# Editing an antibody against an antitoxin Xre/MbcA/ParS-like toxin-binding domain-containing protein

Target sequence: MVTMETAVHSKAKAGAGLKAAVAILDKWGTTGEQGAAILRVSRSTYARAKRRDPDWEVSLDTDQLTRISLVLNIHSALRVIFDNPENLYGFMQMENHNDFFNGRTPLDVIAQGDIVSLYETFRRIDALRGARW

Starting antibody Fv, numbered sequentially along each chain: VH: EVQLVQSGAEVKKPGSSVKVSCKASGGSSIGLDISWVRQAPGQGLEWMGVIDSYLDLTDYAQKFQGRVTITADESTSTAYMELSSLRSEDTAVYYCARGAEGDFLGTIAYWGQGTLVTVSS VL: NFMLTQPHSVSESPGKTVTISCTRSSGSISDRYVQWYQQRPGSAPTTVIYRDNERPSGVPDRFSGSIDSSSNSASLTISGLKTEDEADYYCQSFDISTFEVVFGGGTKLTVL

Structure prediction before any mutation:
């Protein structure tokens, strides 16, 4: 059974995951408004995650932790696909004519803020890891 | 091929600090992401923390927060782990480790050879 | 803040198959990938399985990994057991809620 002290420590460490997702989103050129929508956090929470405050505590629900995990997974997939920073971090801002993106940028799609757009974006990008030339 | 080569064994007195280096070769050129794991004699593996130098991101296990500092020098592809206020229970083999190509945090695919740190008076 | 529980030891004869379990205490085993490491006495660990079921180059195909969501566990299976497989084996996953790497306690495999 999780004690009250254990629950507090879990909340404190949840901030580390949020900081990691925010660092990635920042590299993608995400605005604070867009990033808050993607992770479903307040703009003030997003701004605090960008700061390097040690031991910052935040309470995140399962949906928010899933969004963080998907951002990390998109980043991981892009690191497999691309071998230079311009393409790795720029891909999310490039217009994409795949049927799903339909001329939108992947960043614009995930910035809509719904979990389905985020998940489907991950799936399409992850599929590129196995693409043949 | 990915290789991780660590600095040599050290003997330290209680209360001092140790700094172990880990030079990476091969693998991705985008950044240096290194985890540190230790193993006390006869014990299991214990994660200490991680750095990703491109994202300027560090994260430490709660147990070591305040005593451990992990840094990286991308120009030499070298990560460092410094542990302060050493105690006899810090006697362990310290490993650096790197994730599989493309993976970000939470996956370890390549291990250094280990650095024995002995803390004794 | 979950734990990964492994049996302390397992043993089996050469040529046989052994399975080492790794049970996650809370949350889903499927949340994050599971890795498996082999550590021979006096040596650094080496990765035998990553991303649940993938083998690094050089690892024989008699090593396989699997996930069982119903028991909330991962398994390392070694078929055609050889005496050089005698080692300690660790599972590992990542706790997104605490942002920490979690290792299992380790399993000593004895090949008789």
């Amino acid at each position: 059974m999780v004690t009250m002290e254990t629950a507090v420590h879990s909340k404190a460490k949840a901030g580390a995951g949020l900081k990691a997702a925010v660092a990635i989103l920042d590299k993608w050129g995400t605005t604070g408004e867009q990033g808050a929508a993607i992770l479903r956090v307040s703009r003030s929470t997003y701004a605090r995650a960008k700061r390097r405050d040690p031991d910052w505590e935040v309470s995140l629900d399962t949906d928010q932790l899933t969004r963080i995990s998907l951002v990390l997974n998109i980043h991981s997939a892009l690191r497999v696909i691309f071998d230079n920073p311009e393409n790795l971090y720029g891909f999310m801002q490039m217009e994409n004519h795949n049927d799903f993106f339909n001329g939108r940028t992947p960043l614009d799609v995930i910035a809509q803020g719904d979990i389905v757009s985020l998940y489907e974006t991950f799936r399409r990008i992850d599929a590129l890891r196995g693409a043949r030339w | 091929e990915v290789q991780l080569v660590q600095s040599g064994a050290e003997v330290k007195k209680p209360g001092s600090s140790v700094k172990v280096s880990c030079k990476a070769s091969g693998g991705s050129s985008i950044g240096l992401d290194i985890s540190w794991v230790r193993q006390a004699p006869g014990q299991g593996l214990e994660w200490m923390g991680v750095i990703d130098s491109y994202l300027d991101l560090t994260d430490y296990a709660q147990k070591f927060q305040g005593r451990v500092t992990i840094t990286a020098d991308e120009s030499t592809s070298t990560a460092y782990m410094e542990l302060s206020s050493l105690r006899s229970e810090d006697t362990a083999v310290y490993y650096c480790a790197r994730g599989a190509e493309g993976d970000f945090l939470g996956t370890i695919a390549y291990w250094g050879q280990g650095t024995l740190v002995t803390v004794s008076s | 803040n979950f734990m990964l529980t492994q049996p302390h030891s397992v043993s089996e004869s050469p040529g046989k198959t052994v399975t080492i379990s790794c049970t996650r205490s809370s949350g889903s085993i499927s949340d994050r990938y599971v890795q498996w490491y082999q550590q021979r006495p006096g040596s650094a660990p080496t990765t035998v399985i990553y991303r649940d079921n993938e083998r690094p180059s050089g690892v024989p195909d008699r090593f396989s990994g699997s996930i069982d969501s119903s028991s909330n566990s991962a398994s390392l299976t070694i078929s055609g057991l050889k005496t050089e497989d005698e080692a300690d084996y660790y599972c590992q996953s990542f706790d997104i809620s605490t942002f920490e790497v979690v290792f299992g306690g380790g399993t000593k495999l004895t090949v008789l």

All structures and outcomes were computed, not measured, with each effect reflecting a model's assessment of the predicted interface.

## Step 1: heavy-chain Ser52, light-chain Ile98 and Ser99

Serine went in place of heavy-chain Asp52, which formed a salt bridge with target Arg79. The light chain took isoleucine in place of Thr98 and serine in place of Phe99, residues that together covered target Lys13, Ala16, Gly17 and Ala20. Predicted affinity fell sharply from the starting design. No reliable pose emerged to explain why.

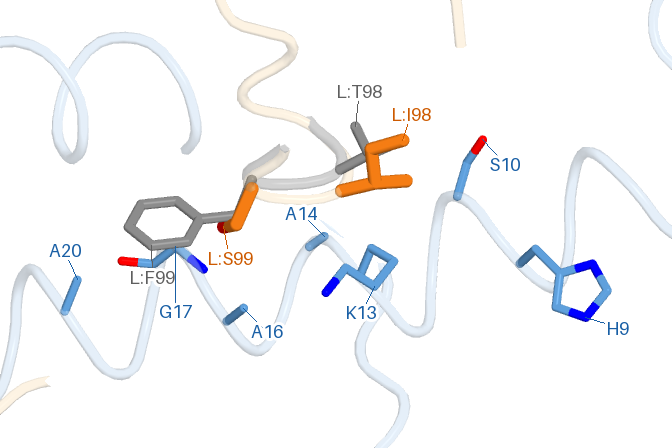
Light-chain Ile98 and Ser99 overlaid on the earlier pose near target Lys13 and Ala20, with old side chains gray, new ones orange and target residues blue. Throughout, dashed lines are the polar contacts of just the one model drawn; the description keeps to bonds found in a majority of the models.

## Step 2: heavy-chain Phe102

Phenylalanine went in place of heavy-chain Gly102, which grazed target Ser76, Arg79 and Val80. The modelled interface improved, making this the current lead. Heavy-chain Ile30 gained contact with target Pro85, but the new ring found no consistent partner, leaving the cause unclear.

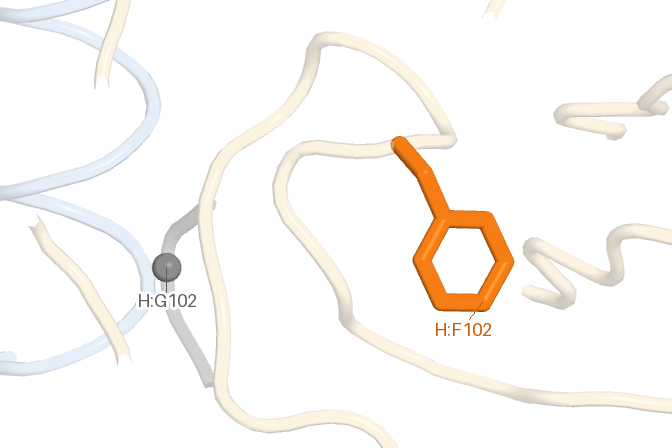
Heavy-chain Phe102, with the old binder overlaid and no target residue nearby.

## Step 3: heavy-chain Arg100

Arginine was tried in place of heavy-chain Ala100, which lacked stable target contacts. The edit was predicted to be neutral and was dropped. The arginine only brushed target Arg79 and Val80, probably too lightly to matter.

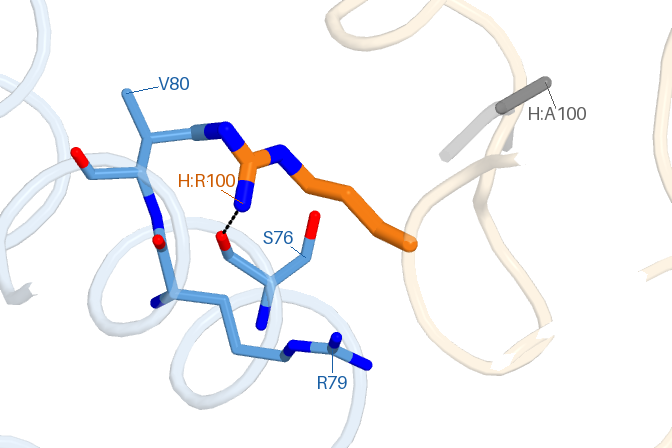
Heavy-chain Arg100 near target Arg79 and Val80, with the old binder overlaid.

## Step 4: heavy-chain Arg100 and Gly101, light-chain Ile98

The heavy chain took arginine in place of the unengaged Ala100 and glycine in place of Glu101, which grazed target Ser76. Isoleucine went in place of light-chain Thr98, which skimmed target Lys13. Predicted affinity increased, and all three were kept. The isoleucine packed against target Lys13, while the other two made only glancing contacts. Since arginine alone had been neutral, the gain probably required at least one accompanying edit.

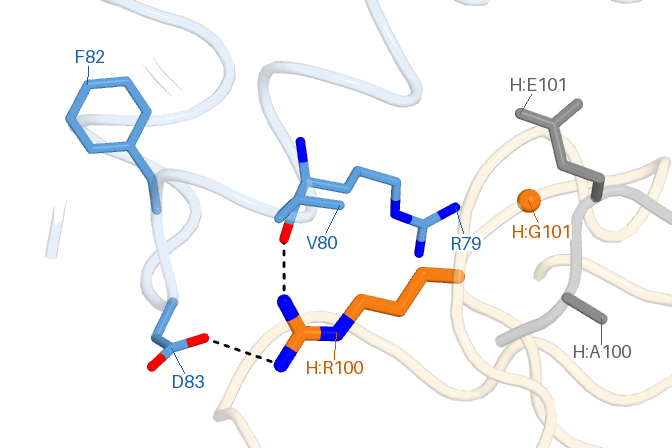
Heavy-chain Arg100 and Gly101 near target Arg79 and Val80, with the old binder overlaid.

## Step 5: heavy-chain Ser103, light-chain Gly30

Serine went in place of heavy-chain Asp103 and glycine in place of light-chain Ser30, neither of which consistently touched the target. The variant was predicted to bind better and became the current lead. Both positions stayed unengaged, but heavy-chain Phe102 now lay against target Ile24, Leu72 and His75, suggesting an indirect effect through loop shape.

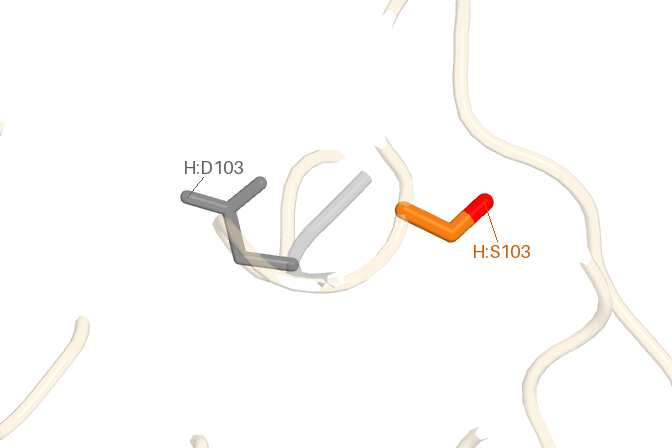
Heavy-chain Ser103, with no target residue nearby.

## Step 6: heavy-chain Tyr29 and Leu102, light-chain Phe50

The heavy chain received tyrosine in place of Ser29, which hydrogen-bonded to target Asp83's backbone, and leucine in place of Phe102, which contacted target Ile24, Leu72, His75 and Ser76. Phenylalanine went in place of light-chain Tyr50, beside target Trp133. The modelled interface deteriorated. The hydrogen bond to target Asp83 vanished and the leucine missed target Ile24; either loss could have contributed.

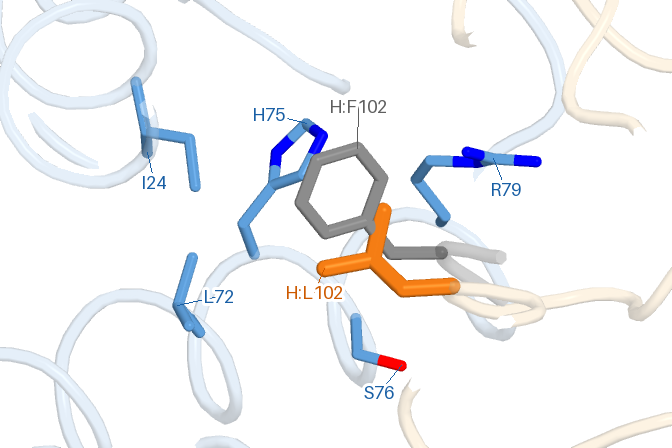
Heavy-chain Leu102 with target Ile24, Leu72, His75 and Ser76.

## Step 7: heavy-chain Lys100, light-chain Phe33 and Arg50

Lysine went in place of heavy-chain Arg100 and arginine in place of light-chain Tyr50, both of which rested on target Trp133. Phenylalanine went in place of light-chain Tyr33, which grazed target Asn73 and Phe122. Predicted affinity held level, and the current lead stayed. The lysine still packed against target Trp133 while other contacts there loosened, suggesting a tolerant patch.

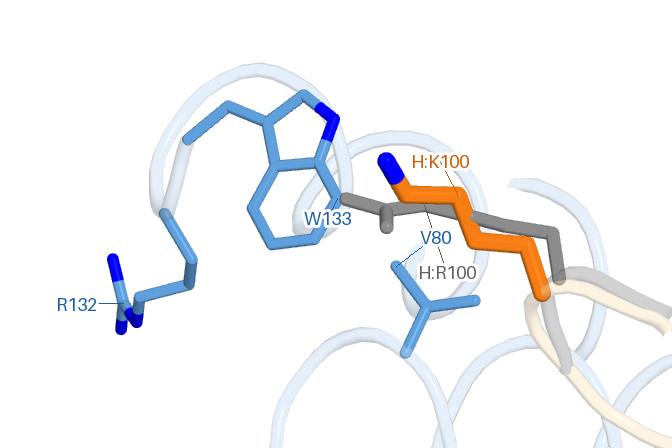
Heavy-chain Lys100 near target Trp133.

## Step 8: heavy-chain Val55, light-chain Lys100

Valine went in place of heavy-chain Leu55, which packed against target Lys27 and Tyr89, and lysine in place of light-chain Glu100, which touched target Lys13. The pair was predicted to be strongly deleterious. The shorter valine packed against target Ala23 instead, and the lysine had no stable partner. Lost packing or repulsion from target Lys13 may have been responsible.

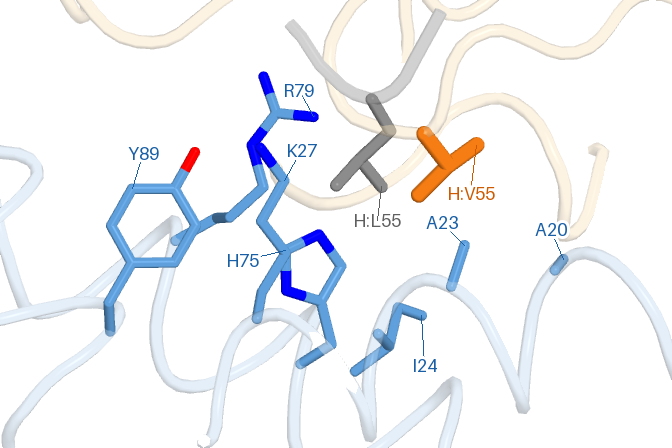
Heavy-chain Val55 with target Ala23, Lys27 and Tyr89.

## Step 9: heavy-chain Gln52

Glutamine was put in place of heavy-chain Asp52, a salt-bridge partner of target Arg79. Predicted affinity decreased steeply. The uncharged amide hardly touched that arginine, and heavy-chain Arg98 now sat near it. Negative charge here probably anchored the interface.

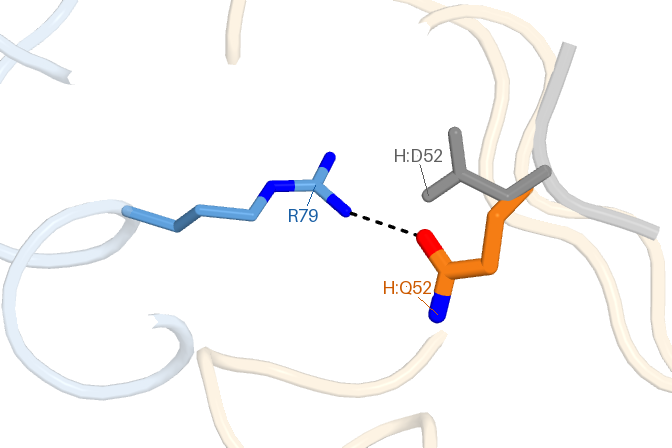
Heavy-chain Gln52 beside target Arg79.

## Step 10: heavy-chain Glu54 and Gln101

The heavy chain took glutamate in place of Tyr54, which lay against target Lys27, Pro85 and Tyr89, and glutamine in place of Gly101, which skimmed target Ser76, Arg79 and Val80. By the model, binding became much less likely. The glutamate formed a salt bridge with target Lys27 and a hydrogen bond with Tyr89, and the glutamine met target Ser76. These apparently could not offset losing the aromatic ring, glycine's flexibility, or both.

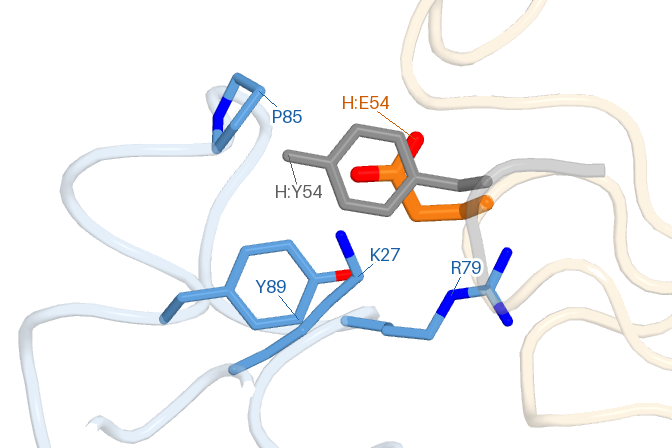
Heavy-chain Glu54 with target Lys27, Pro85 and Tyr89.

## Step 11: heavy-chain Ile33 and Asp57, light-chain Val99

Isoleucine went in place of heavy-chain Asp33, target Arg79's other salt-bridge partner. Aspartate went in place of heavy-chain Leu57 and valine in place of light-chain Phe99, both packed around target Ala20. The variant was predicted to bind far worse. In a different pose, the isoleucine lacked contacts, the aspartate paired with target Lys27 and the valine met target Arg52. Lost charge pairing or hydrophobic packing may have unseated the antibody.

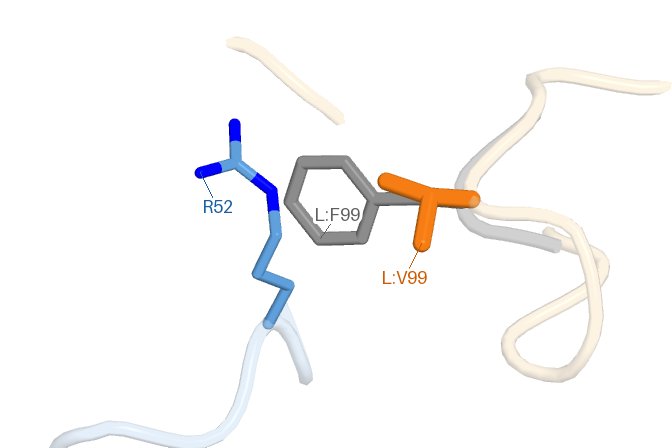
Light-chain Val99 near target Arg52, with the old binder overlaid.

## Step 12: light-chain Met97

Methionine was tried in place of light-chain Ser97, which brushed target Leu65. The modelled interface was about as good, so the current lead stood. The methionine packed against that leucine, apparently adding little.

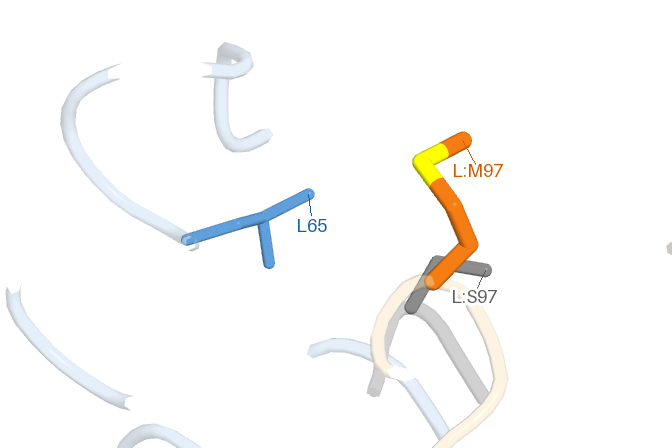
Light-chain Met97 beside target Leu65.

## Step 13: heavy-chain Phe100, light-chain Val97

Phenylalanine went in place of heavy-chain Arg100, on target Trp133, and valine in place of light-chain Ser97, near target Leu65. Predicted to be neutral, the pair was not kept. The phenylalanine retained the packing and added a backbone hydrogen bond to target Ser76, perhaps balancing other contacts lost at target Trp133.

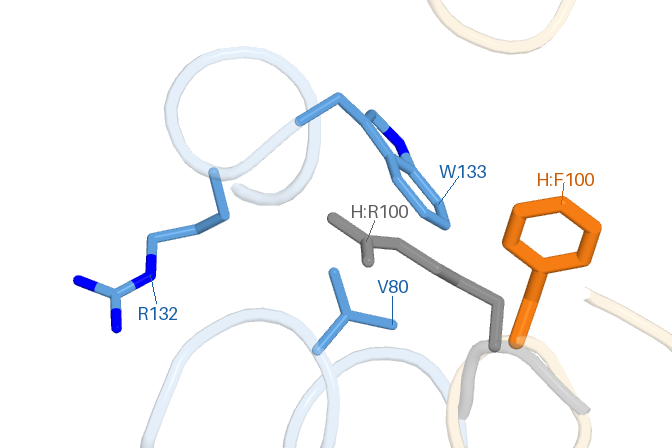
Heavy-chain Phe100 near target Trp133.

## Step 14: heavy-chain Asn52 and Tyr102

The heavy chain received asparagine in place of Asp52, paired with target Arg79, and tyrosine in place of Phe102, nestled by target Ile24 and Leu72. Predicted affinity dropped heavily. The tyrosine hydrogen-bonded to target His75 but left both hydrophobic partners. The salt bridge also disappeared, which step 9 suggested could suffice.

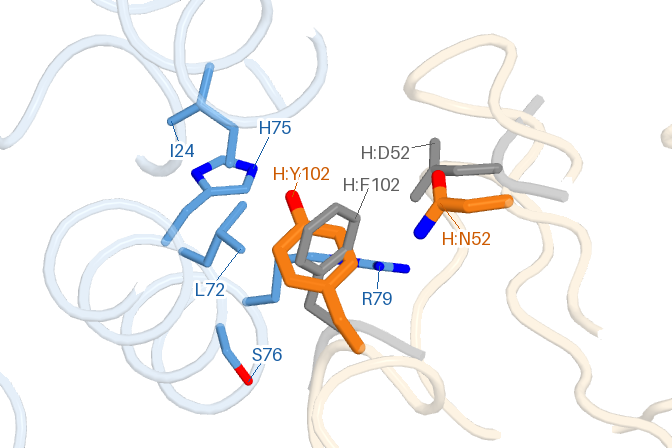
Heavy-chain Asn52 and Tyr102 with target His75 and Arg79.

## Step 15: heavy-chain Asn59 and Ile107, light-chain Ser32

The heavy chain took asparagine in place of Asp59, salt-bridged to target Lys13, and isoleucine in place of the unengaged Thr107. Serine went in place of light-chain Arg32, which grazed target Leu65, Thr66 and Ser69. Binding was about as likely, by the model, and none was kept. The asparagine hydrogen-bonded to target Lys13, perhaps standing in for the salt bridge.

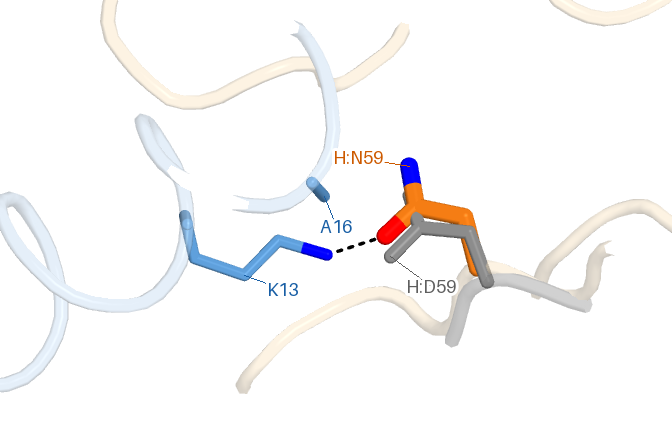
Heavy-chain Asn59 near target Lys13 and Ala16.

## Step 16: heavy-chain Tyr56, light-chain Asp54

Tyrosine went in place of heavy-chain Asp56, whose backbone hydrogen-bonded to target Arg52, and aspartate in place of light-chain Glu54, which skimmed target Arg129. Predicted affinity scarcely moved, leaving the current lead in place. The hydrogen bond survived, presumably because it needed no particular side chain.

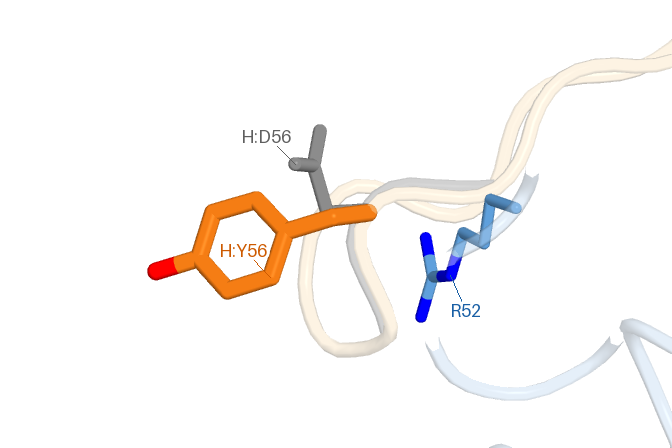
Heavy-chain Tyr56 beside target Arg52.

## Step 17: heavy-chain Val100

Valine was put in place of heavy-chain Arg100, which rested on target Trp133. This was predicted to be neutral and was not adopted. The packing gave way to a backbone hydrogen bond with target Ser76, possibly an even trade.

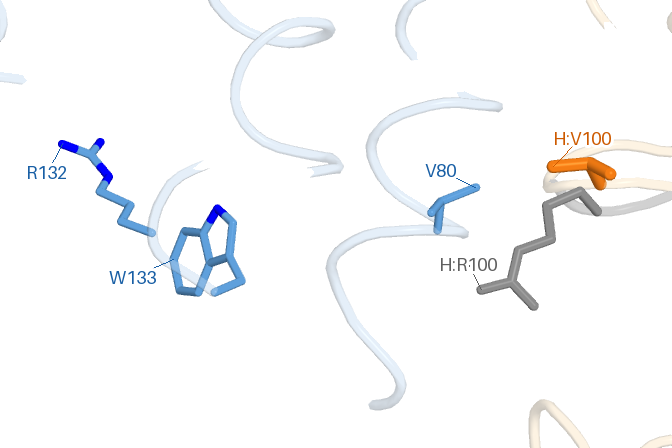
Heavy-chain Val100 with target Val80, Arg132 and Trp133.

## The resulting design

The best design came from step 5 and was predicted to bind far better than the start. It carried heavy-chain Arg100, Gly101, Phe102 and Ser103, with light-chain Gly30 and Ile98.

Final sequence: VH: EVQLVQSGAEVKKPGSSVKVSCKASGGSSIGLDISWVRQAPGQGLEWMGVIDSYLDLTDYAQKFQGRVTITADESTSTAYMELSSLRSEDTAVYYCARGRGFSFLGTIAYWGQGTLVTVSS VL: NFMLTQPHSVSESPGKTVTISCTRSSGSIGDRYVQWYQQRPGSAPTTVIYRDNERPSGVPDRFSGSIDSSSNSASLTISGLKTEDEADYYCQSFDISIFEVVFGGGTKLTVL

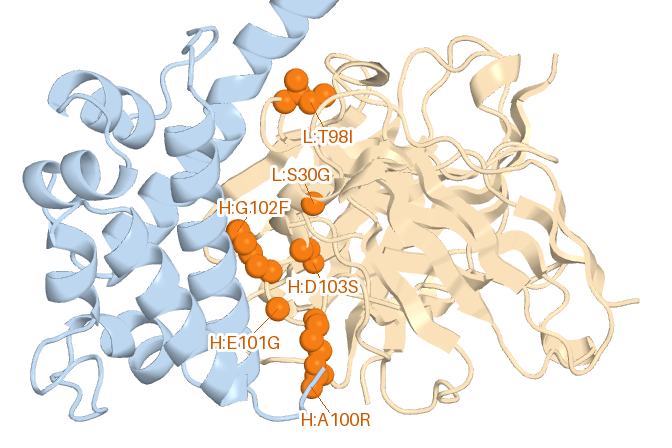
The final complex, with target pale blue, antibody pale orange and edited side chains as orange spheres.

The predictions most clearly favored aspartate at heavy-chain 52, sharing target Arg79 with heavy-chain Asp33, and phenylalanine at heavy-chain 102, eventually seated against target Ile24, Leu72 and His75. Combined edits suggested, less directly, small residues at heavy-chain 101 and 103, and bulky aromatic or hydrophobic ones at heavy-chain 54, 55 and 57 and light-chain 99. Heavy-chain 100 and light-chain 97 tolerated varied side chains.

The predictions disfavored neutralizing heavy-chain Asp52 and, more tentatively, shrinking the hydrophobic contacts, trading them for polar ones, or placing positive charge beside target Lys13.